Changing a minibinder against 3-dehydroquinate dehydratase

A phenylalanine on an edge strand marks this site on bacterial 3-dehydroquinate dehydratase, an enzyme of the shikimate pathway. Beside the strand lies a helix bearing both nonpolar and charged side chains. The binder has 91 residues.

Target sequence: MKAKRVTMLGGPNLGLLGSREPDVYGTVTWSELETLCNDWASGLGLDLVFAQTDGEGDLVGLIGRAGVDSSGLIINAAAYTHTSVAVRDALSALSIPVIELHLTNPDAREPFRRRNMIRDVVTAGVFGLGIPGYRLALAGMAELLADN

Starting binder sequence: MLLSLLKLFLRMALSEPVYLEVIARGDKLEIYVYKKGDEKPLASVTLDSDGDIVPSASTPELLAKLREALDQVDDDDDFDDVYRRYRRRSR

A model of the two together, with the target as the first chain:
């Protein structure tokens, strides 16, 4: 049977993972994370599309493409989680399951990170588990998609 | 255990759209389910570092249902141990 496609998106500055704030985010690079996620997705029988962009408009476009081409979306919208009506509206328009994902707990960071623009338009959120959170999100998505 | 608990919440029959939240707070792992838009959870489970599972729910009836469902959960995943090893290695 054909594997379900899942898009996994990273928002602004995630391309710097592994080199910035290693005390907060650790040393795994974005490229290494892509390799890990591809391996985890393969083990779950998922066809993974993995992409990152810093641009709000580009991210909106990628979200829309996932709605057409994928059965599920996992997104770490990074700073746009807290600020972007455009990202929120793009997610709100989707009919596929969406899992939001965050390496750290925003509540433990700056006060302005406590605002979440997308929470009520997505299916689930994974917070503060670091890199293992990506594995959990993929496994949760596989479960969400198993009956489809 | 963590993945098994997530699967439990995903399979629970609820009459309205929900939001599921999985949060790590140190070695405590928490799962919440909310009615979308609500600030208070309908139900939750905390998995502490000793392996104890602490359920909570908005009504006694839902809590009883959750406790029954938890008795049926197969502990066939070790994701909580994977996370805790990762966390220790990162310190």
């Amino acid at each position: 049977m054909k594997a379900k496609r899942v898009t996994m998106l990273g928002g602004p500055n995630l391309g710097l993972l592994g080199s910035r704030e290693p005390d907060v985010y650790g040393t795994v690079t974005w490229s290494e994370l892509e390799t890990l996620c591809n391996d985890w997705a393969s083990g779950l029988g998922l066809d993974l599309v993995f992409a990152q962009t810093d641009g709000e408009g580009d991210l909106v476009g990628l979200i829309g493409r996932a709605g057409v081409d994928s059965s599920g979306l996992i997104i770490n919208a990074a700073a746009y989680t807290h600020t972007s009506v455009a990202v929120r509206d793009a997610l709100s328009a989707l009919s596929i399951p969406v899992i939001e994902l965050h390496l750290t707990n925003p509540d433990a960071r700056e006060p302005f990170r406590r605002r979440n623009m997308i929470r009520d338009v997505v299916t689930a959120g994974v917070f503060g588990l670091g890199i293992p959170g990506y594995r959990l999100a993929l496994a949760g998505m596989a479960e969400l998609l198993a009956d489809n | 255990m963590l993945l098994s608990l997530l699967k439990l919440f995903l399979r629970m029959a609820l009459s309205e759209p929900v939001y599921l939240e999985v949060i790590a707070r140190g070695d405590k792992l928490e799962i919440y389910v909310y009615k979308k838009g609500d600030e208070k959870p309908l139900a939750s489970v905390t998995l502490d570092s000793d392996g104890d599972i602490v359920p909570s729910a908005s009504t006694p009836e839902l809590l009883a249902k959750l406790r029954e469902a938890l008795d049926q959960v197969d502990d066939d995943d070790d994701f909580d141990d994977v996370y805790r090893r990762y966390r220790r290695r990162s310190r």

All structures and binding outcomes here are computed, with no measurements behind them. The binder's first strand pairs with the target's Thr123 to Phe127, while its first and third helices rest around target Leu136. Each step alters the working design, the best so far, and is compared with it. Changes are always to binder residues.

1. Would arginine in place of Leu3 make the binder better? Prediction: probably not; it looks worse. In the first helix, Leu3 rests against target Leu136 and Ala139. Arginine trades those contacts for a salt bridge with target Glu143, while binder Arg11 loses its own bridge to that glutamate. The new charge seems merely to displace an existing one, at the cost of nonpolar contact.

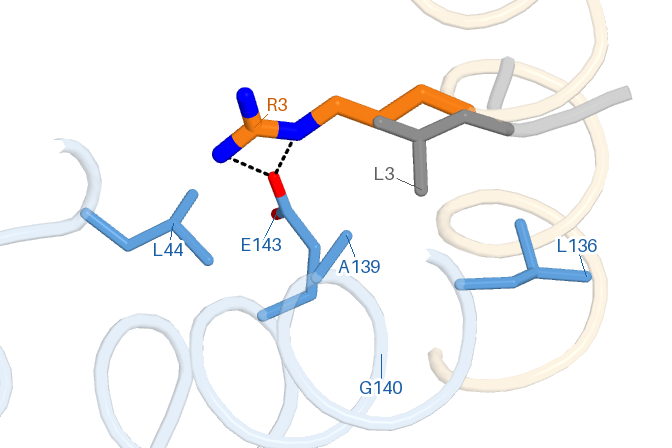
Arginine in place of Leu3 near target Leu136, Ala139 and Glu143, with the old side chain gray, the new one orange and target residues blue. The close-ups each come from a single predicted structure, whose polar contacts are dashed; the discussion ignores those that don't recur across predictions.

2. Should the variant with isoleucine in place of Glu30 bind worse than the working design? Prediction: no, it should bind better. Neither side chain, on the second strand, touches the target steadily, and small shifts elsewhere offer no clear explanation. Isoleucine favors strands, so it may steady the binder's sheet. The working design now carries Ile30.

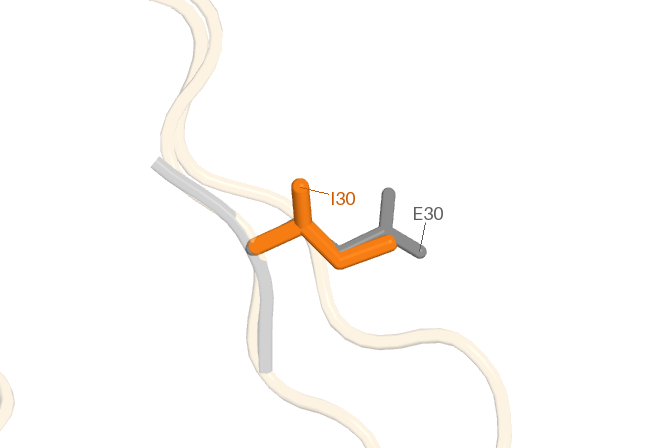
Isoleucine in place of Glu30, with no target residue close enough to draw.

3. Does alanine in place of Asp74 affect binding? Prediction: it doesn't appear to. This loop position makes no lasting target contact before or after, so its charge is probably dispensable. The working design keeps Asp74.

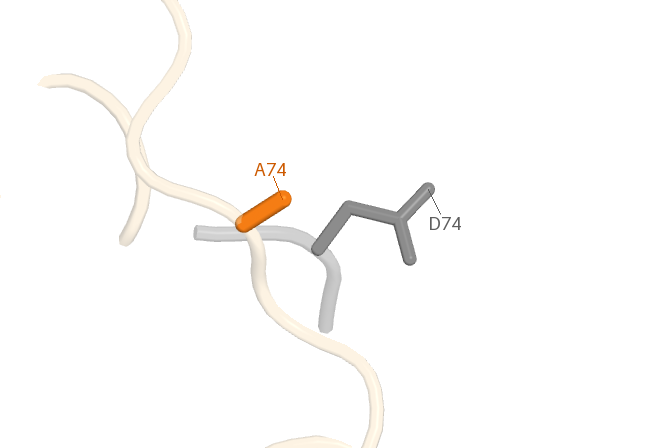
Alanine in place of Asp74, with no target residue nearby.

4. What does proline in place of Asp81 do to target engagement? Prediction: probably much weaker engagement. Neither residue contacts the target, but the position lies in the third helix, where proline cannot donate a backbone hydrogen bond. Nearby binder Phe79 loses target Leu129 and Pro132, suggesting that the helix is disturbed.

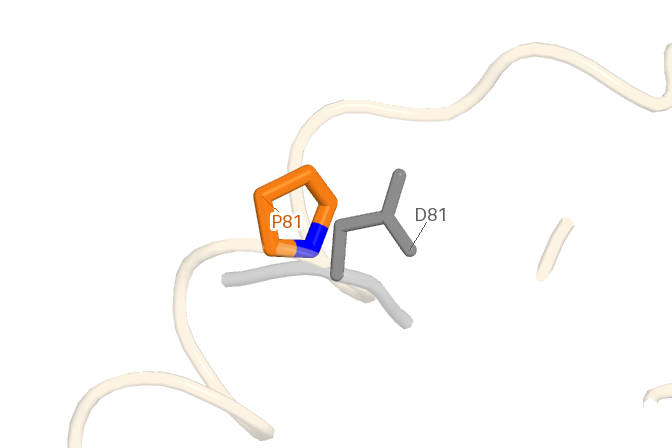
Proline in place of Asp81, with no target residue within drawing range.

5. Would leucine in place of Lys7 improve the binder? Prediction: probably not; it looks worse. Both side chains lie against target Glu143 from the first helix, so the contacts alone do not explain the result. Lysine may suit this acidic neighbor better through its positive charge, even without a steady salt bridge.

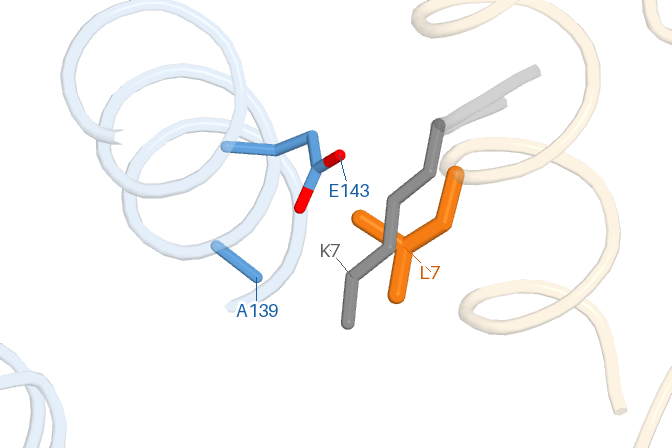
Leucine in place of Lys7, beside target Ala139 and Glu143.

6. With arginine in place of Met12, should the binder bind worse than the working design? Prediction: no, about the same. Although it belongs to the first helix, this position has no steady target contact with either residue, which probably leaves room for a charge. Met12 stays.

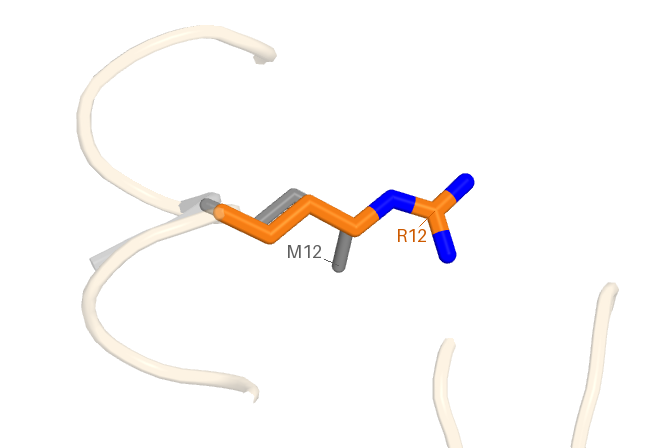
Arginine in place of Met12, with no target residue close by.

7. Is binding affected by histidine in place of Leu10, arginine in place of Lys36 and isoleucine in place of Tyr83? Prediction: it seems so; binding weakens greatly. In the first helix, Leu10 covers target Gly140 and Leu144, while the more polar histidine keeps only Leu144. The loop's Lys36 hydrogen-bonds to the backbone of target Val122, whereas arginine lies against Asp120 instead. In the third helix, isoleucine loses the tyrosine's contact with target Leu129. Any of these losses could contribute.

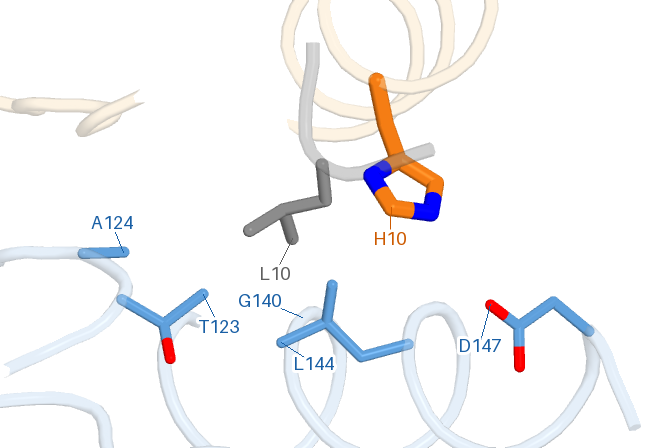
Histidine in place of Leu10, near target Ala124, Gly140 and Leu144.

8. What follows for engagement from threonine in place of Leu3, arginine in place of Leu63 and threonine in place of Asp77? Prediction: probably far weaker engagement. Thr3 keeps target Leu136 but loses Ala139. Positions 63, in the second helix, and 77, in a loop, have no steady target contact either way. That modest loss hardly explains the outcome, and effects on the binder's fold may contribute.

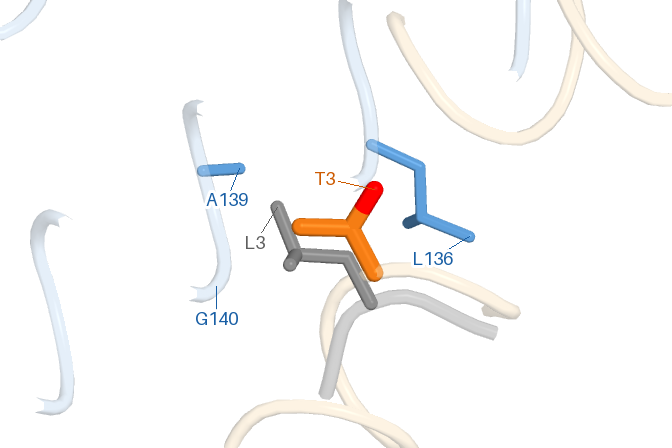
Threonine in place of Leu3, near target Leu136, Ala139 and Gly140.

9. Would alanine in place of Leu3, phenylalanine in place of Leu6 and valine in place of Ile23 make a better binder? Prediction: probably, yes. Leu6 touches only target Leu136, but phenylalanine also reaches Ile99, Ala124, Val126 and Gly140, filling a nonpolar pocket between the target's sheet and helix. Ala3 only grazes Leu136, and Val23, on the pairing strand, keeps target Phe127 while losing Asn105. The ring is a plausible source of the gain, though it is never tested alone. All three changes join the working design.

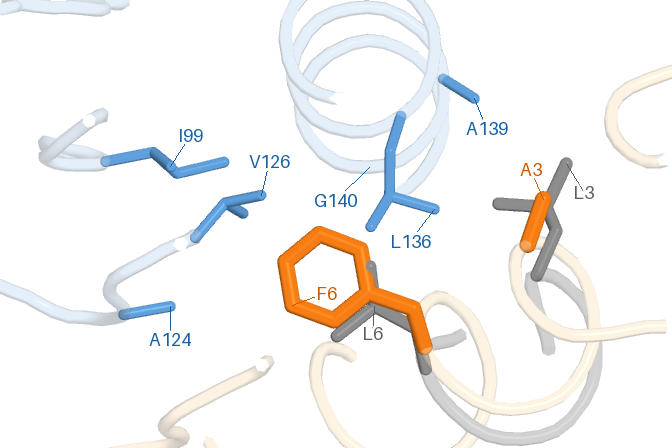
Phenylalanine in place of Leu6 and alanine in place of Leu3, with target Ile99, Ala124, Val126, Leu136, Ala139 and Gly140.

10. Should valine in place of Leu14, proline in place of Asp81 and isoleucine in place of Val82 leave binding worse? Prediction: yes, far worse than the working design. The shorter Val14 scarcely reaches target Leu144, which leucine contacts. Val82 meets target Trp40, Pro132 and Arg135, but isoleucine retains only Pro132. Proline, still without target contact, is a likely contributor given its effect alone in step 4.

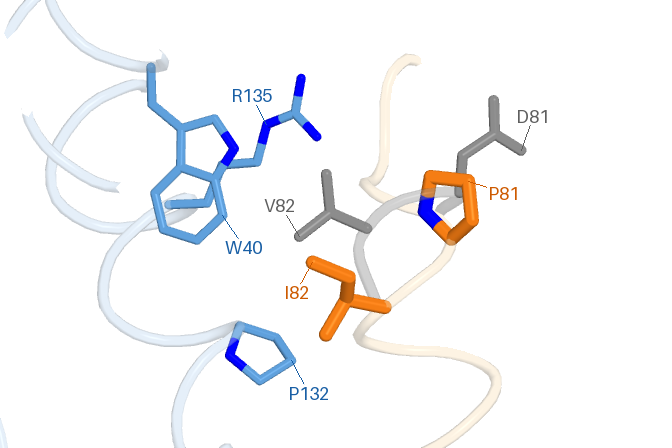
Isoleucine in place of Val82 and proline in place of Asp81, near target Trp40, Pro132 and Arg135.

11. Do glycine in place of Ala24, glutamate in place of Arg25 and isoleucine in place of Val82 affect binding? Prediction: they seem to; binding weakens. Gly24 preserves the backbone hydrogen bond with target Phe127, though its flexibility may loosen the strand. Arg25 forms a salt bridge with target Asp107, which the like-charged glutamate cannot. Ile82 keeps target Trp40 and Arg135 but loses Pro132. The charge reversal is a reasonable suspect, without being isolated.

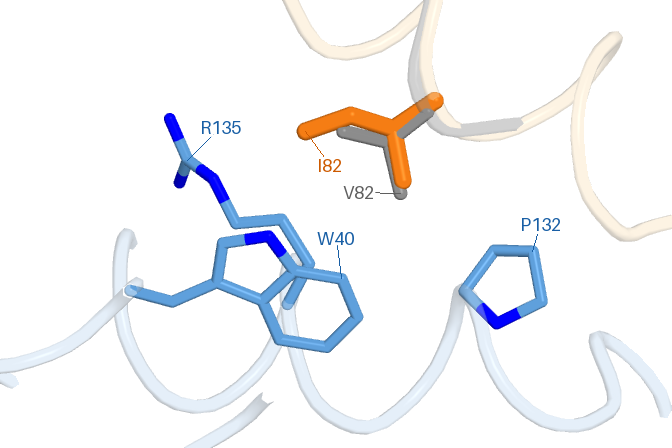
Isoleucine in place of Val82, beside target Trp40, Pro132 and Arg135.

12. How does engagement respond to leucine in place of Lys7, alanine in place of Val22 and isoleucine in place of Val82? Prediction: it probably weakens. Leu7 and Ile82 keep their predecessors' contacts, although the leucine is already unfavorable alone in step 5. Ala22 maintains backbone pairing with target Gly125 and Phe127 but loses the valine's packing against Val126 and Leu136, perhaps leaving a gap.

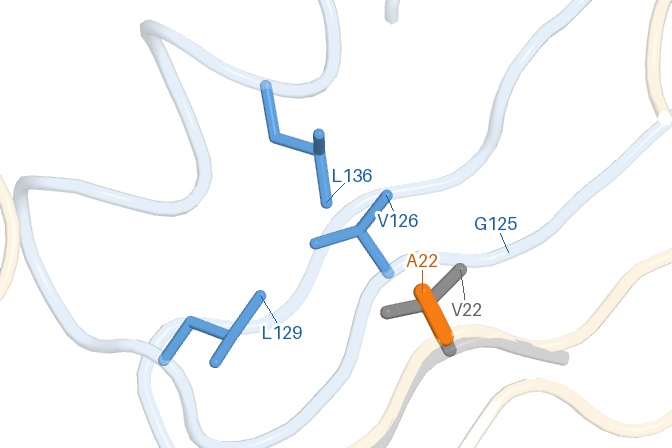
Alanine in place of Val22, near target Gly125, Val126, Leu129 and Leu136.

13. Would histidine in place of Ser44 make the binder better? Prediction: probably not; it looks unchanged. Neither residue reaches the target from the third strand, and the other contacts hold steady. The working design keeps serine.

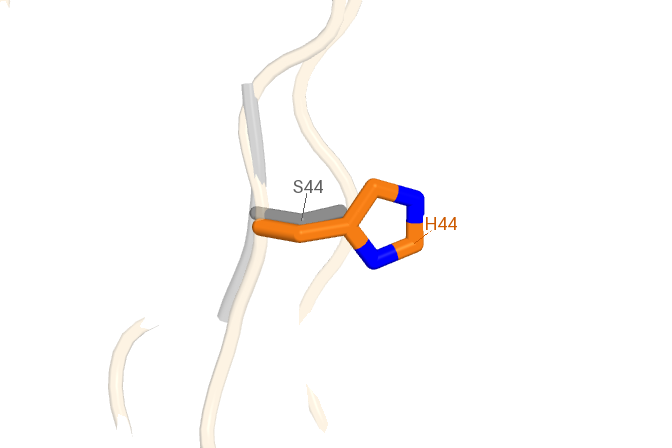
Histidine in place of Ser44, with no target residue near enough to show.

14. Should a variant with tyrosine in place of Leu2, valine in place of Leu20 and glutamate in place of Leu29 bind worse? Prediction: yes, far worse than the working design. Each leucine has a nonpolar target partner: Leu136, Ala124 and Leu129, respectively. Tyr2 and Glu29 barely brush theirs, and Val20 loses Ala124 despite keeping its backbone bonds to target Thr123 and Gly125. The combined loss of packing probably matters.

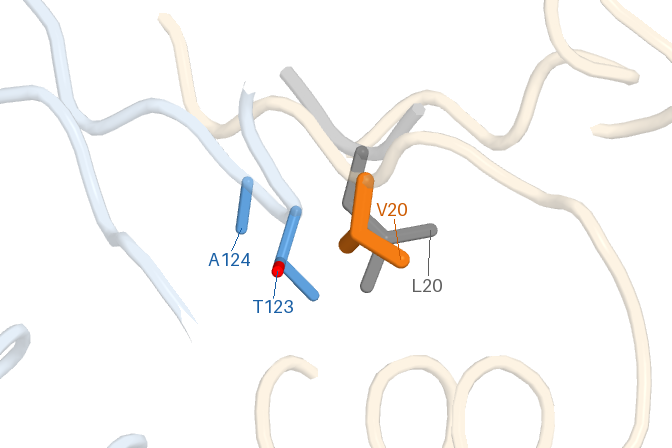
Valine in place of Leu20, beside target Thr123 and Ala124.

15. Does binding change with tyrosine in place of Lys7, tyrosine in place of Leu20 and glutamine in place of Glu21? Prediction: it seems to weaken. Both tyrosines preserve the earlier contacts, though position 7 loses its charge. Gln21 still lies against target Phe127 and relieves a like-charge approach to Asp107, but gives up the salt bridge with Arg119. The lost charges may outweigh that relief.

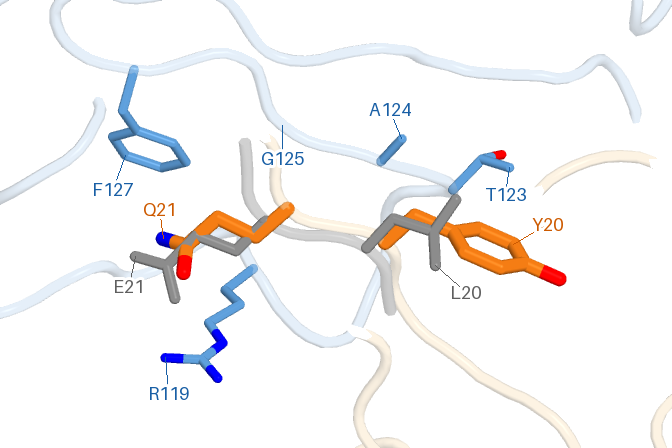
Tyrosine in place of Leu20 and glutamine in place of Glu21, near target Arg119, Ala124 and Phe127.

16. What is the consequence for engagement of tyrosine in place of Phe6, arginine in place of Lys7 and glutamate in place of Lys36? Prediction: probably much weaker engagement. Tyr6 keeps target Leu136 and Gly140 but loses Ile99, Ala124 and Val126, perhaps because its hydroxyl fits poorly in the nonpolar pocket. Glu36 forfeits the hydrogen bond to target Val122, and binder Leu20 loses its backbone bond to Thr123. Arg7 gains a salt bridge with target Glu143, apparently too little to compensate.

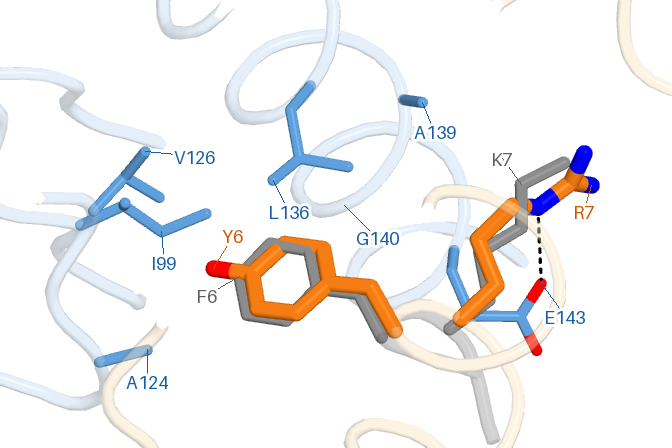
Tyrosine in place of Phe6 and arginine in place of Lys7, with target Ile99, Val126, Leu136 and Glu143.

17. Would tryptophan in place of Lys7, methionine in place of Val82 and methionine in place of Arg88 improve the binder? Prediction: probably not; it looks far worse. Trp7 keeps the lysine's contacts and adds a hydrogen bond to the backbone of target Ala139, but carries no charge. Met82 loses target Trp40. In the final loop, Met88 cannot replace the arginine's hydrogen bond to the backbone of target Asp23. Their separate shares are unknown.

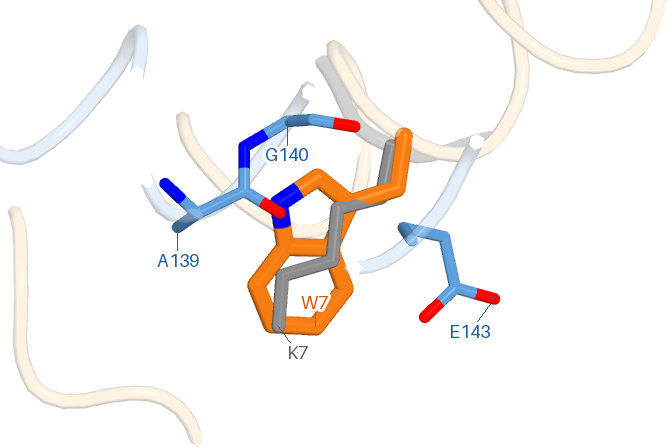
Tryptophan in place of Lys7, near target Ala139, Gly140 and Glu143.

18. With serine in place of Leu20, tryptophan in place of Ala24 and methionine in place of Arg88, should binding be worse? Prediction: yes, far worse than the working design. Ser20 keeps its backbone pairing but loses target Ala124, and Met88 again lacks the bond to target Asp23. Trp24 adds contact with target Gly128 and a backbone hydrogen bond to Asn105, yet binder Val22 loses target Val126. Gains at the strand's end seem not to offset the losses.

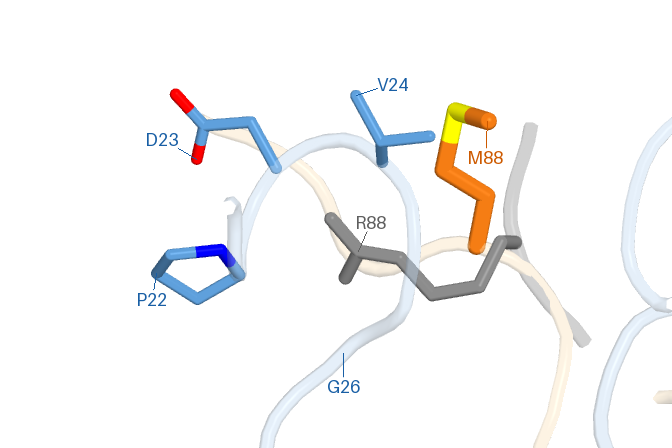
Methionine in place of Arg88, near target Pro22, Asp23, Val24 and Gly26.

The best design overall comes from step 9, carrying Ala3, Phe6 and Val23 along with Ile30 from step 2. It is predicted to bind better than the starting design, with a confidently modelled interface.

Final binder sequence: MLASLFKLFLRMALSEPVYLEVVARGDKLIIYVYKKGDEKPLASVTLDSDGDIVPSASTPELLAKLREALDQVDDDDDFDDVYRRYRRRSR

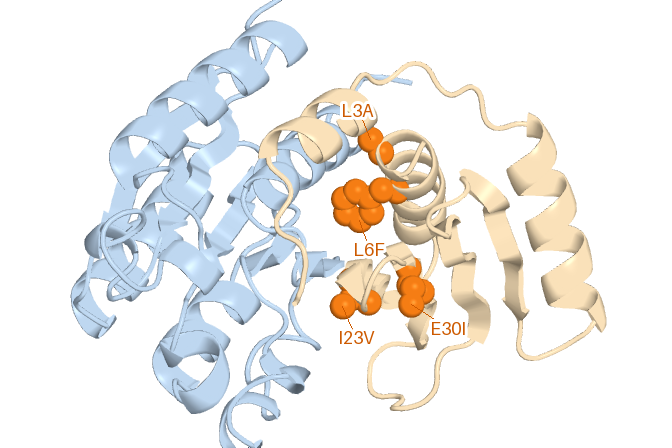
The whole final complex, with the target pale blue, the binder pale orange and side chains that differ from the start as orange spheres.

The predictions favor a binder strand that pairs with target Thr123, Gly125 and Phe127 and adds nonpolar side chains, Leu20 and Val22, against target Ala124, Val126 and Leu136. Binder Tyr19 accompanies them, hydrogen-bonding to target Glu100 in the model. From the first helix, they favor phenylalanine at position 6 in the pocket by target Ile99, with leucines at 2, 10 and 14 covering target Leu136 and Leu144. From the third, binder Phe79, Val82 and Tyr86 cover the patch around target Trp40 and Pro132.

Around this core, the predictions favor complementary charges: binder Lys7 and Arg11 by target Glu143, Glu21 by target Arg119, and Arg25 by target Asp107. Binder Lys36 and Arg88 supply hydrogen bonds to the target's backbone. Much of this evidence comes from combined changes, so individual preferences remain inferences. The predictions argue against proline within the third helix, arginine at position 3, uncharged replacements for Lys7, and smaller or more polar side chains at positions 6, 10, 20 and 22.